Nanobody mutants against protein adenylyltransferase

Target, protein adenylyltransferase: MADAAEEQALSRARILARLRAHRQTLAEEFSVAELALFGSVARGEPEAGSDIDLMVVLSRPLGWDIVLLRDYLESLLGAPVDLVVRGGMERRPALWDRVSRELVYV

Starting nanobody, numbered sequentially along the chain: EVQLVESGGGLVQPGGSLTLSCAASGFTFRIDGAAWYRQAPGKKRELVAGVFGEDFINYMDSVKGRFTISRDNAKNSVYLQMNSLRAEDTAVYYCAAIAWNPYVDMYWGQGTLVTVSS

A model of the two together, with the target as the first chain:
């Protein structure tokens, strides 16, 4: 029986594979122009109960449909997702400086 | 402390009307959007209506033309005008708020019961 740390470490590659497999849907239905993994999963340091940190660049504003995008990603990945839009992160320069160095693009 | 407080639920006959209200308090950041969800017994919670900013409004198909969401930014309040109510509209209605700072975060109220019964 695999422990939670091993499942999260193995699921990094599975997370990327699932996201890449659905890239066209993300672009066409949710206006995702760019998508990147960051945080503990991206660093290979997942913790039990950790959310999956994702950054998106949208080609058009989604409004409330950003919640539908997050719900779609959570269903696809089977785990909670912390979703940020890049523009919002860039307005926080110290955060952006740290996160931009660890991005793993989909 | 962040709070969303719903009011206006109750018992109403089919074809009747109710107005739900949701007041937000304790936020130290801008609320970017607000919505009403509902959950009937044995069903998943579902989005009924949402507003983002001033003019991004979504409705579920079954309520279009009957329900109207509106927002009063000066009072940090959101409303749901429900007209032509049907038995299938019976549910607990939850107010939700969304903020981007920079994570997409959702906040929930405790719910208000709407019962449509003859």
């Amino acid at each position: 029986m695999a422990d939670a740390a091993e499942e999260q470490a193995l699921s990094r590659a599975r997370i990327l594979a699932r996201l890449r497999a659905h890239r066209q849907t993300l672009a066409e239905e949710f206006s995702v122009a760019e998508l990147a993994l960051f945080g503990s999963v991206a660093r290979g340091e997942p913790e039990a109960g950790s959310d999956i940190d994702l950054m998106v660049v949208l080609s058009r504003p989604l409004g409330w449909d950003i919640v539908l995008l997050r719900d779609y990603l959570e269903s696809l990945l089977g785990a909670p997702v912390d979703l940020v839009v890049r523009g919002g992160m860039e307005r926080r320069p110290a955060l952006w400086d740290r996160v931009s160095r660890e991005l793993v693009y989909v | 402390e962040v709070q969303l407080v719903e009011s206006g639920g109750g018992l109403v006959q089919p074809g009747g009307s109710l107005t739900l209200s949701c007041a937000a308090s304790g936020f130290t950041f801008r609320i970017d959007g607000a919505a009403w969800y509902r959950q009937a017994p044995g069903k998943k919670r579902e989005l009924v209506a949402g507003v983002f900013g001033e003019d991004f409004i979504n409705y579920m198909d079954s309520v279009k033309g009957r329900f109207t969401i509106s927002r009063d930014n000066a009072k940090n309040s959101v409303y749901l005008q429900m007209n032509s109510l049907r038995a299938e509209d019976t549910a607990v209605y939850y107010c939700a708020a969304i903020a981007w700072n920079p994570y997409v975060d959702m906040y929930w109220g405790q719910g208000t019961l709407v019962t449509v019964s003859s």

All structures and binding outcomes here were computed, and none was checked by experiment.

Mutant 1. Putting glutamate in place of Phe52 in the binder's CDR2 was predicted to weaken binding. The phenyl ring had rested against target Gly63 and Trp64, whereas the glutamate could not be placed reliably. Its contacts were therefore unknown, but a charged side chain was probably a poor substitute for a ring beside the target's tryptophan. The starting design remained the template, the best design so far and the basis for the next mutant.

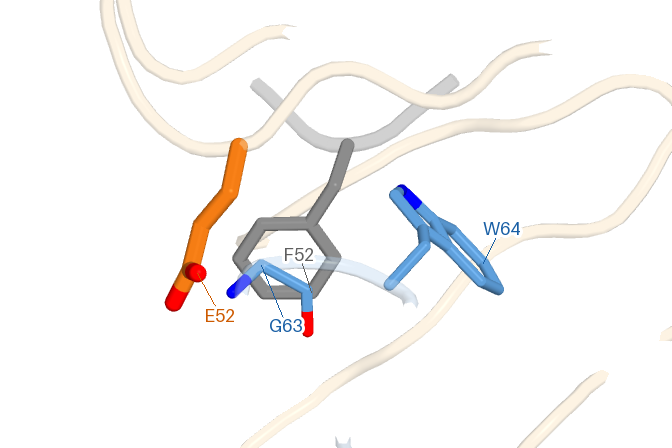
Glutamate (orange) in place of binder Phe52 (gray), with target Gly63 and Trp64 in blue. In every panel, a dashed line is a polar contact in that particular model; some don't hold up in repeat predictions, and the text doesn't count them.

Mutant 2. The binder with methionine in place of Ala34, in CDR1, was expected to bind more avidly than the template. Alanine and methionine both only grazed target Trp64, so direct contact did not explain the gain. Elsewhere, binder Asn58 acquired a hydrogen bond to the Trp64 backbone, which suggested an indirect effect on how the binder sat. Met34 was carried forward.

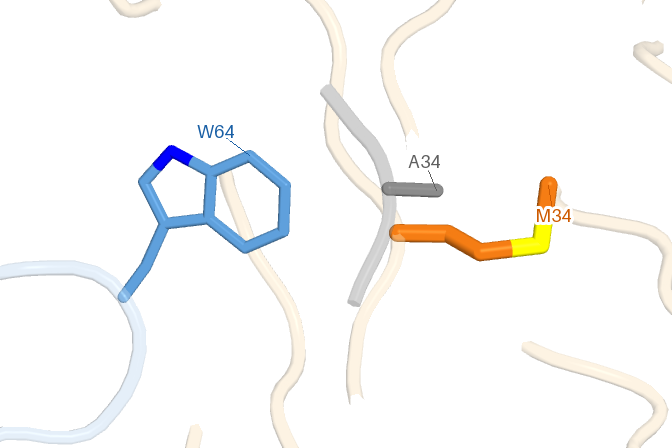
Methionine in place of binder Ala34, with target Trp64.

Mutant 3. Arginine in place of Asn58 (CDR2) and valine in place of Trp100 (CDR3) together rendered the modelled binder stickier toward the target. Position 58 gave up its hydrogen bond to the target Trp64 backbone, and the longer arginine lay against Trp64 and Leu68. At position 100, tryptophan had met target Ile66 and Val85, while valine met Leu62. This mutant could not apportion the credit, and both mutations entered the template.

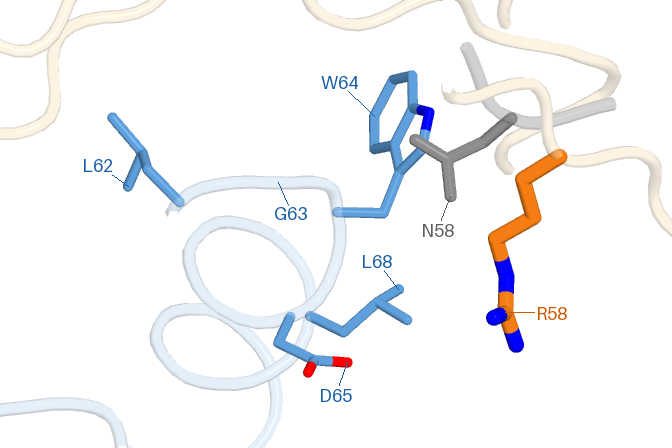
Arginine in place of binder Asn58, with target Leu62, Gly63, Trp64, Asp65 and Leu68.

Mutant 4. The mutation was arginine in place of Met106 in CDR3, and the computed verdict was stabilizing for binding. Methionine had made a nonpolar contact with target Val67. Arginine instead formed a salt bridge with target Asp71, a turn farther along the helix, and the charge pairing apparently outweighed the lost packing. Arg106 was kept.

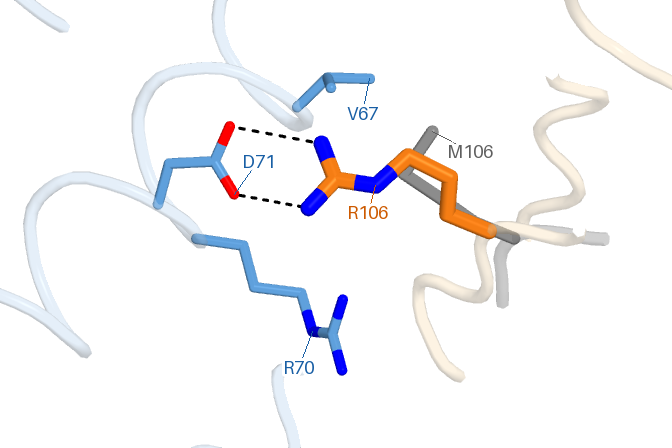
Arginine in place of binder Met106, with target Val67, Arg70 and Asp71.

Mutant 5. With tyrosine in place of Phe56 in CDR2, predicted recognition of the target was about equal to the template's. Either ring lay against target Gly63 and Trp64, and the hydrogen bond from this residue's backbone to Trp64 persisted. The added hydroxyl found no partner, and binder Leu47, in the framework, lost its Trp64 contact at no evident cost. The template retained Phe56.

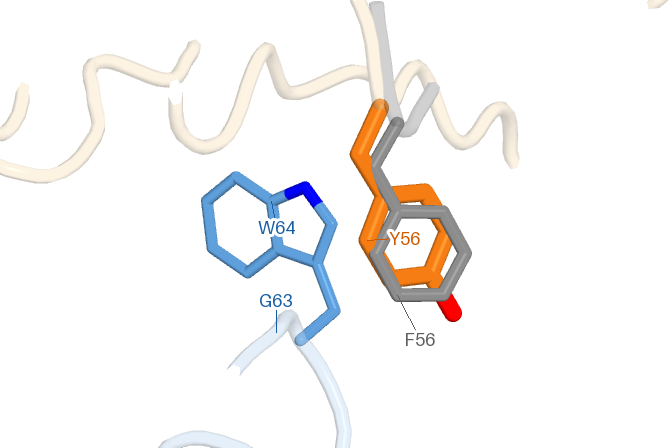
Tyrosine in place of binder Phe56, with target Gly63 and Trp64.

Mutant 6. If glutamate were put in place of Pro102 in CDR3, the prediction indicated, binding would be compromised. Proline had nestled among target Val84, Gly88, Met89 and Arg92. Glutamate preserved the Gly88 contact and a main-chain hydrogen bond with target Val85, and formed a salt bridge with Arg92, but binder Asn101 lost its hydrogen bond to that arginine. The new charge pair seemingly could not repay the lost packing and hydrogen bond. Pro102 stayed.

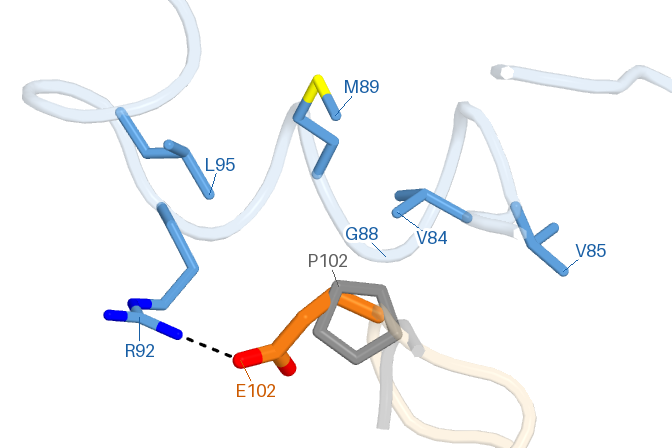
Glutamate in place of binder Pro102, with target Val84, Val85, Gly88, Met89 and Arg92.

Mutant 7. Introducing methionine in place of Val100 was expected to make binding weaker. Valine had fitted against target Leu62 and Val85, while methionine only brushed Ile66 and Val85. The binder's CDR2 also suffered: Gly50 lost its backbone hydrogen bond to target Trp64, Phe52 came away from Leu62, and Arg58 came away from Trp64. A compact, branched side chain appeared to suit this nonpolar patch better than a long, flexible one. The mutation was dropped.

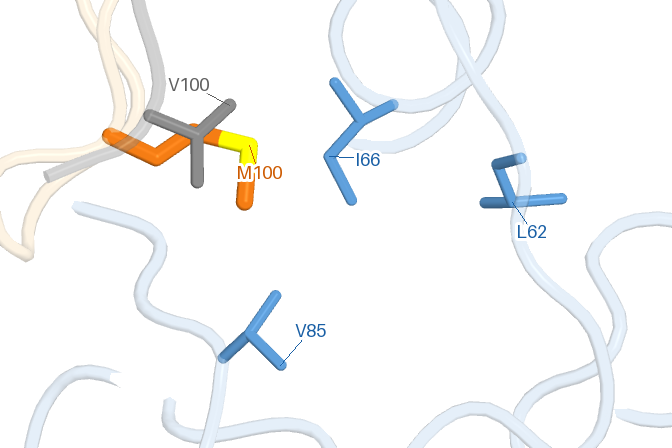
Methionine in place of binder Val100, with target Leu62, Ile66 and Val85.

Mutant 8. The binder with leucine in place of Gly50 and lysine in place of Arg58, both in CDR2, was predicted to bind far less avidly than the template. Leucine contacted target Trp64 and Val67 but lacked glycine's backbone hydrogen bond to Trp64. Lysine still met Trp64 but left target Leu68, which binder Leu47 picked up. Binder Ala35, Phe52 and Ile98 all lost Trp64. Crowding by leucine was plausible, although the pair did not separate the two mutations. Neither was kept.

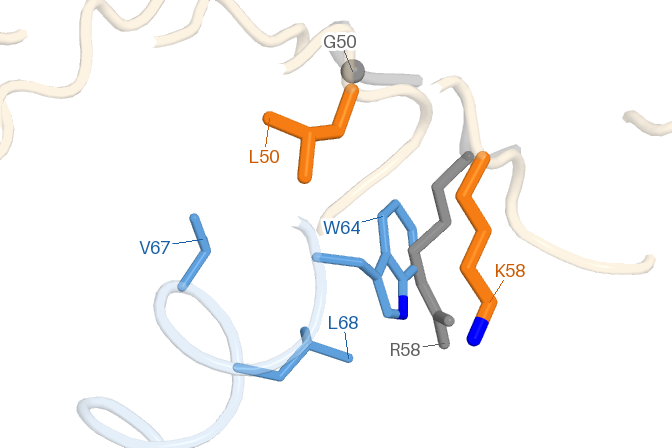
Leucine in place of binder Gly50 and lysine in place of Arg58, with target Trp64, Val67 and Leu68.

Mutant 9. Restoring asparagine in place of Arg58 rendered the modelled binder less sticky toward the target. Arginine had reached both target Trp64 and Leu68, whereas asparagine scarcely reached Trp64, and the hydrogen bond from the binder Gly50 backbone to that residue disappeared. This reversal isolated one mutation of mutant 3 and suggested that arginine helped in its own right, probably through its length. Arg58 stayed.

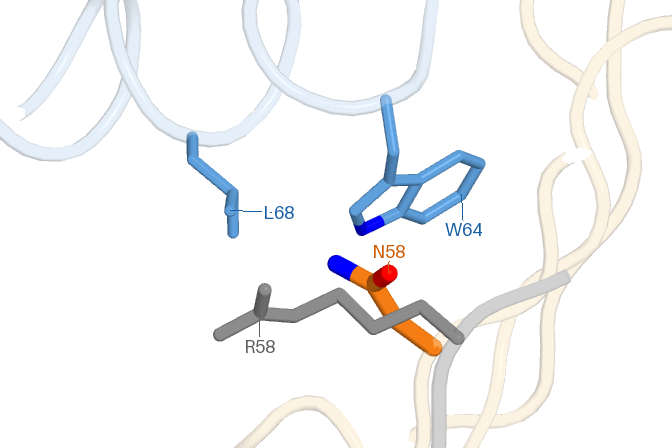
Asparagine in place of binder Arg58, with target Trp64 and Leu68.

Mutant 10. The mutations were histidine in place of Arg58 and alanine in place of Pro102, and the computed verdict was destabilizing for binding. Histidine contacted target Trp64 but not Leu68. Alanine held the main-chain hydrogen bond with target Val85 and the Gly88 contact, but lost Val84, Met89 and Arg92. Binder Val100 also parted from Val85. Both replacements covered less of the target, so either could have contributed. The template was unchanged.

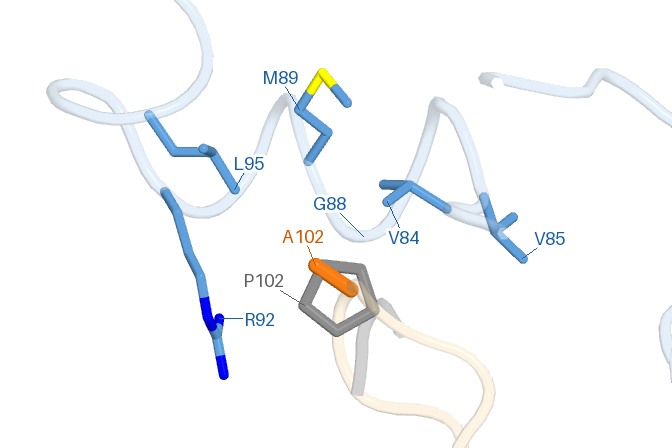
Alanine in place of binder Pro102, with target Val84, Val85, Gly88, Met89 and Arg92.

Mutant 11. With threonine in place of Asn101 in CDR3, predicted recognition of the target roughly matched the template's. Asparagine had hydrogen-bonded to target Arg92, and threonine did so through its backbone. Either small, neutral polar residue seemed able to maintain the link. The template kept Asn101.

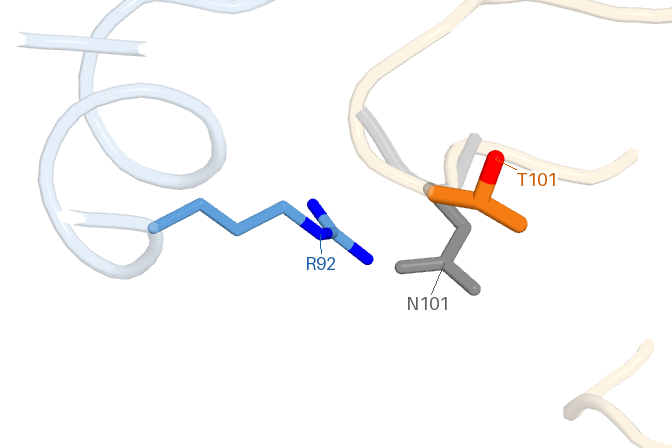
Threonine in place of binder Asn101, with target Arg92.

Mutant 12. If methionine were put in place of both Val100 and Pro102, binding would be severely compromised, according to the prediction. Met100 contacted target Leu62 and Ile66 instead of Leu62 and Val85. Met102 retained target Val84 and Arg92 and reached Leu95, but lost Gly88, Met89 and the main-chain hydrogen bond with Val85. Met100 alone had already been unfavorable, and the larger drop here may have reflected disrupted backbone pairing between CDR3 and the target strand. Both mutations were set aside.

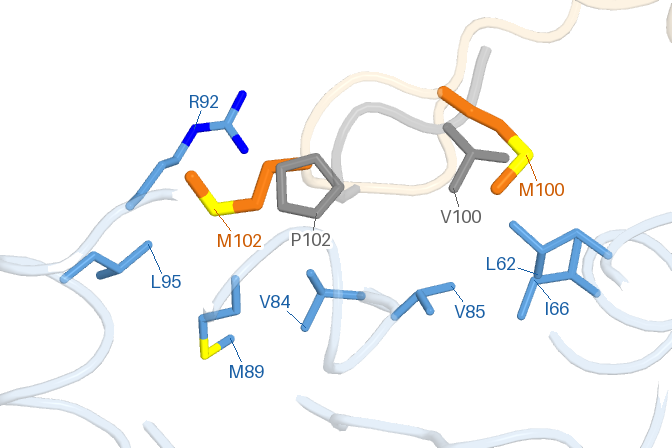
Methionine in place of binder Val100 and Pro102, with target Leu62, Ile66, Val84, Val85, Met89, Arg92 and Leu95.

Mutant 13. Putting lysine in place of Arg58 on its own was expected to make little difference to binding. Like arginine, lysine lay against target Trp64 and Leu68, consistent with either long, basic side chain serving here. This pointed to Leu50, alone or in combination, as the likely trouble in mutant 8. Arg58 remained in the template.

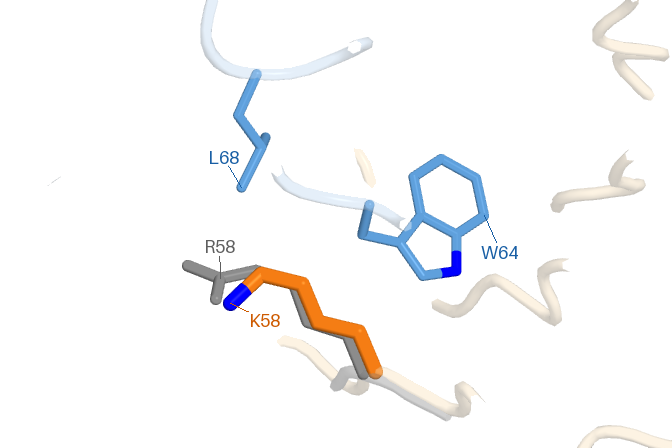
Lysine in place of binder Arg58, with target Trp64 and Leu68.

Mutant 14. The binder with aspartate in place of Phe56 was predicted to bind more avidly than the template. Phenylalanine had covered target Gly63 and Trp64 and hydrogen-bonded to Trp64 through its own backbone. Aspartate instead used its side chain to bond to the Trp64 backbone. Nearby, binder Arg58 left target Leu68 and formed a salt bridge with Asp65. Carboxylates often pair well with exposed backbone amides at the start of a helix, and these polar links apparently outweighed the lost packing. Asp56 was carried forward.

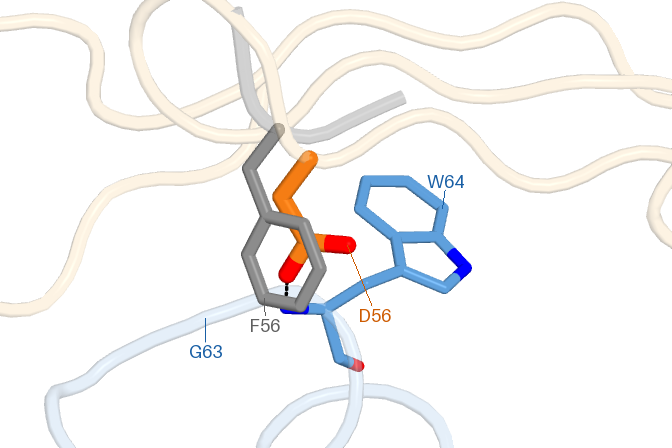
Aspartate in place of binder Phe56, with target Gly63 and Trp64.

Mutant 15. Leucine in place of Gly50, this time alone, left the modelled binder less sticky toward the target. Glycine had only skimmed target Trp64 in this template. Leucine made fuller contact, but binder Ala35 and Ile98 lost theirs, as in mutant 8, and the salt bridge from binder Arg58 to target Asp65 broke. Glycine probably left the room that the tryptophan needed to settle among the surrounding binder residues. Gly50 stayed.

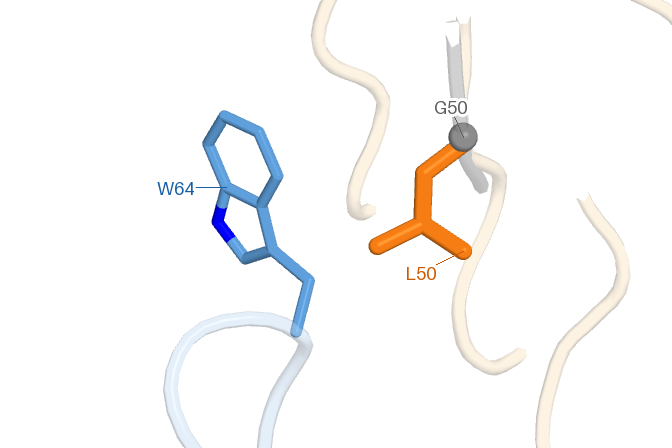
Leucine in place of binder Gly50, with target Trp64.

Mutant 16. The mutation was glutamate in place of Asn101, and the computed verdict was strongly destabilizing for binding. The hydrogen bond to target Arg92 gave way to a Gly88 contact and a salt bridge with Arg91. Meanwhile, binder Val100 lost target Leu62 and Val85, and binder Phe52 also lost Leu62. Pairing with Arg91 may have drawn CDR3 away from its nonpolar seat. The mutation was not kept.

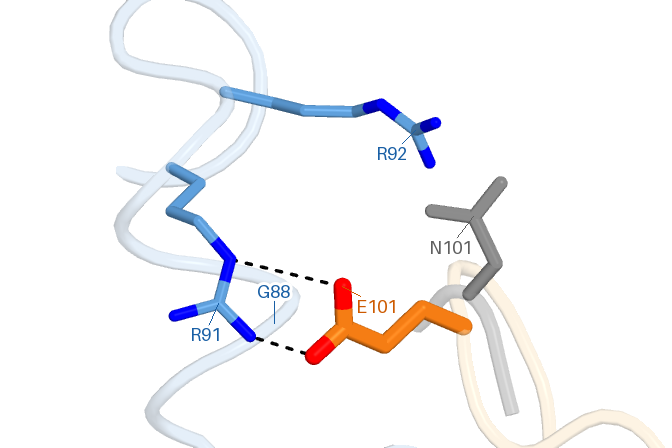
Glutamate in place of binder Asn101, with target Gly88, Arg91 and Arg92.

Mutant 17. If leucine were put in place of Ile98 in CDR3, binding was expected to suffer. Both isomers contacted target Trp64 and Val67, so the local partners did not explain the difference. Farther away, binder Phe52 lost target Ile66, and binder Asp56 lost its hydrogen bond to the Trp64 backbone. The altered branching may have shifted the fit against the helix. Ile98 was retained.

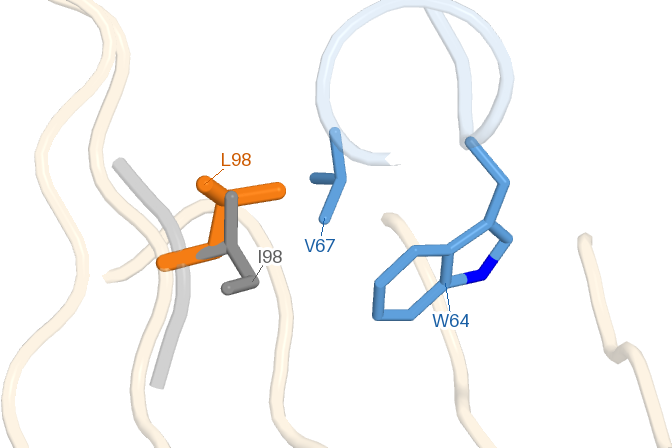
Leucine in place of binder Ile98, with target Trp64 and Val67.

The best design overall was mutant 14: EVQLVESGGGLVQPGGSLTLSCAASGFTFRIDGMAWYRQAPGKKRELVAGVFGEDDIRYMDSVKGRFTISRDNAKNSVYLQMNSLRAEDTAVYYCAAIAVNPYVDRYWGQGTLVTVSS

It carried Met34, Asp56, Arg58, Val100 and Arg106 and was predicted to bind far better than the starting nanobody, with moderate confidence in the modelled interface.

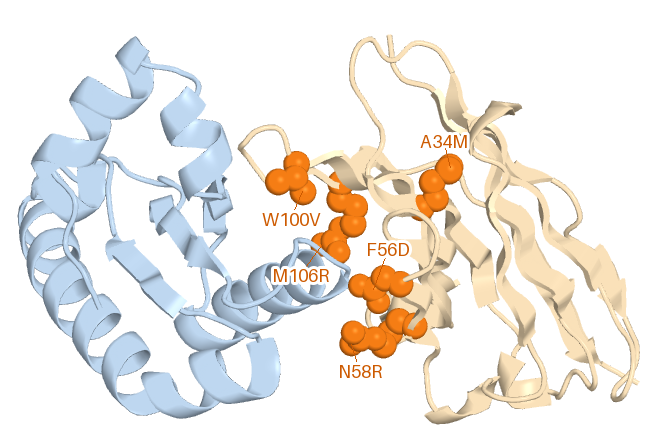
The whole final complex, with the target pale blue, the binder pale orange and the side chains that differ from the start as orange spheres.

The predictions favored a binder that surrounded target Trp64 without crowding it. Binder Ala35, Leu47, Phe52 and Ile98 supplied the nonpolar surface, with phenylalanine preferred to glutamate at 52, isoleucine to leucine at 98, and glycine to leucine at 50. Methionine at 34 helped, apparently indirectly. Along the same target helix, the favored polar groups were aspartate at binder position 56 for the Trp64 backbone, a long basic residue at 58, where arginine paired with Asp65, and arginine at 106 for Asp71, despite the like charge of target Arg70 nearby.

In CDR3, the predictions favored close pairing with the target strand: binder Pro102 and Val104 made main-chain hydrogen bonds with target Val85 and Leu83, while binder Tyr103 lay over Asp82 and Val84. The preferred side chains were compact valine at 100, a small neutral polar residue at 101 and proline at 102. The changes to avoid were added bulk at 50, methionine at 100, and glutamate at 101 or 102, where a new salt bridge came at the expense of existing packing.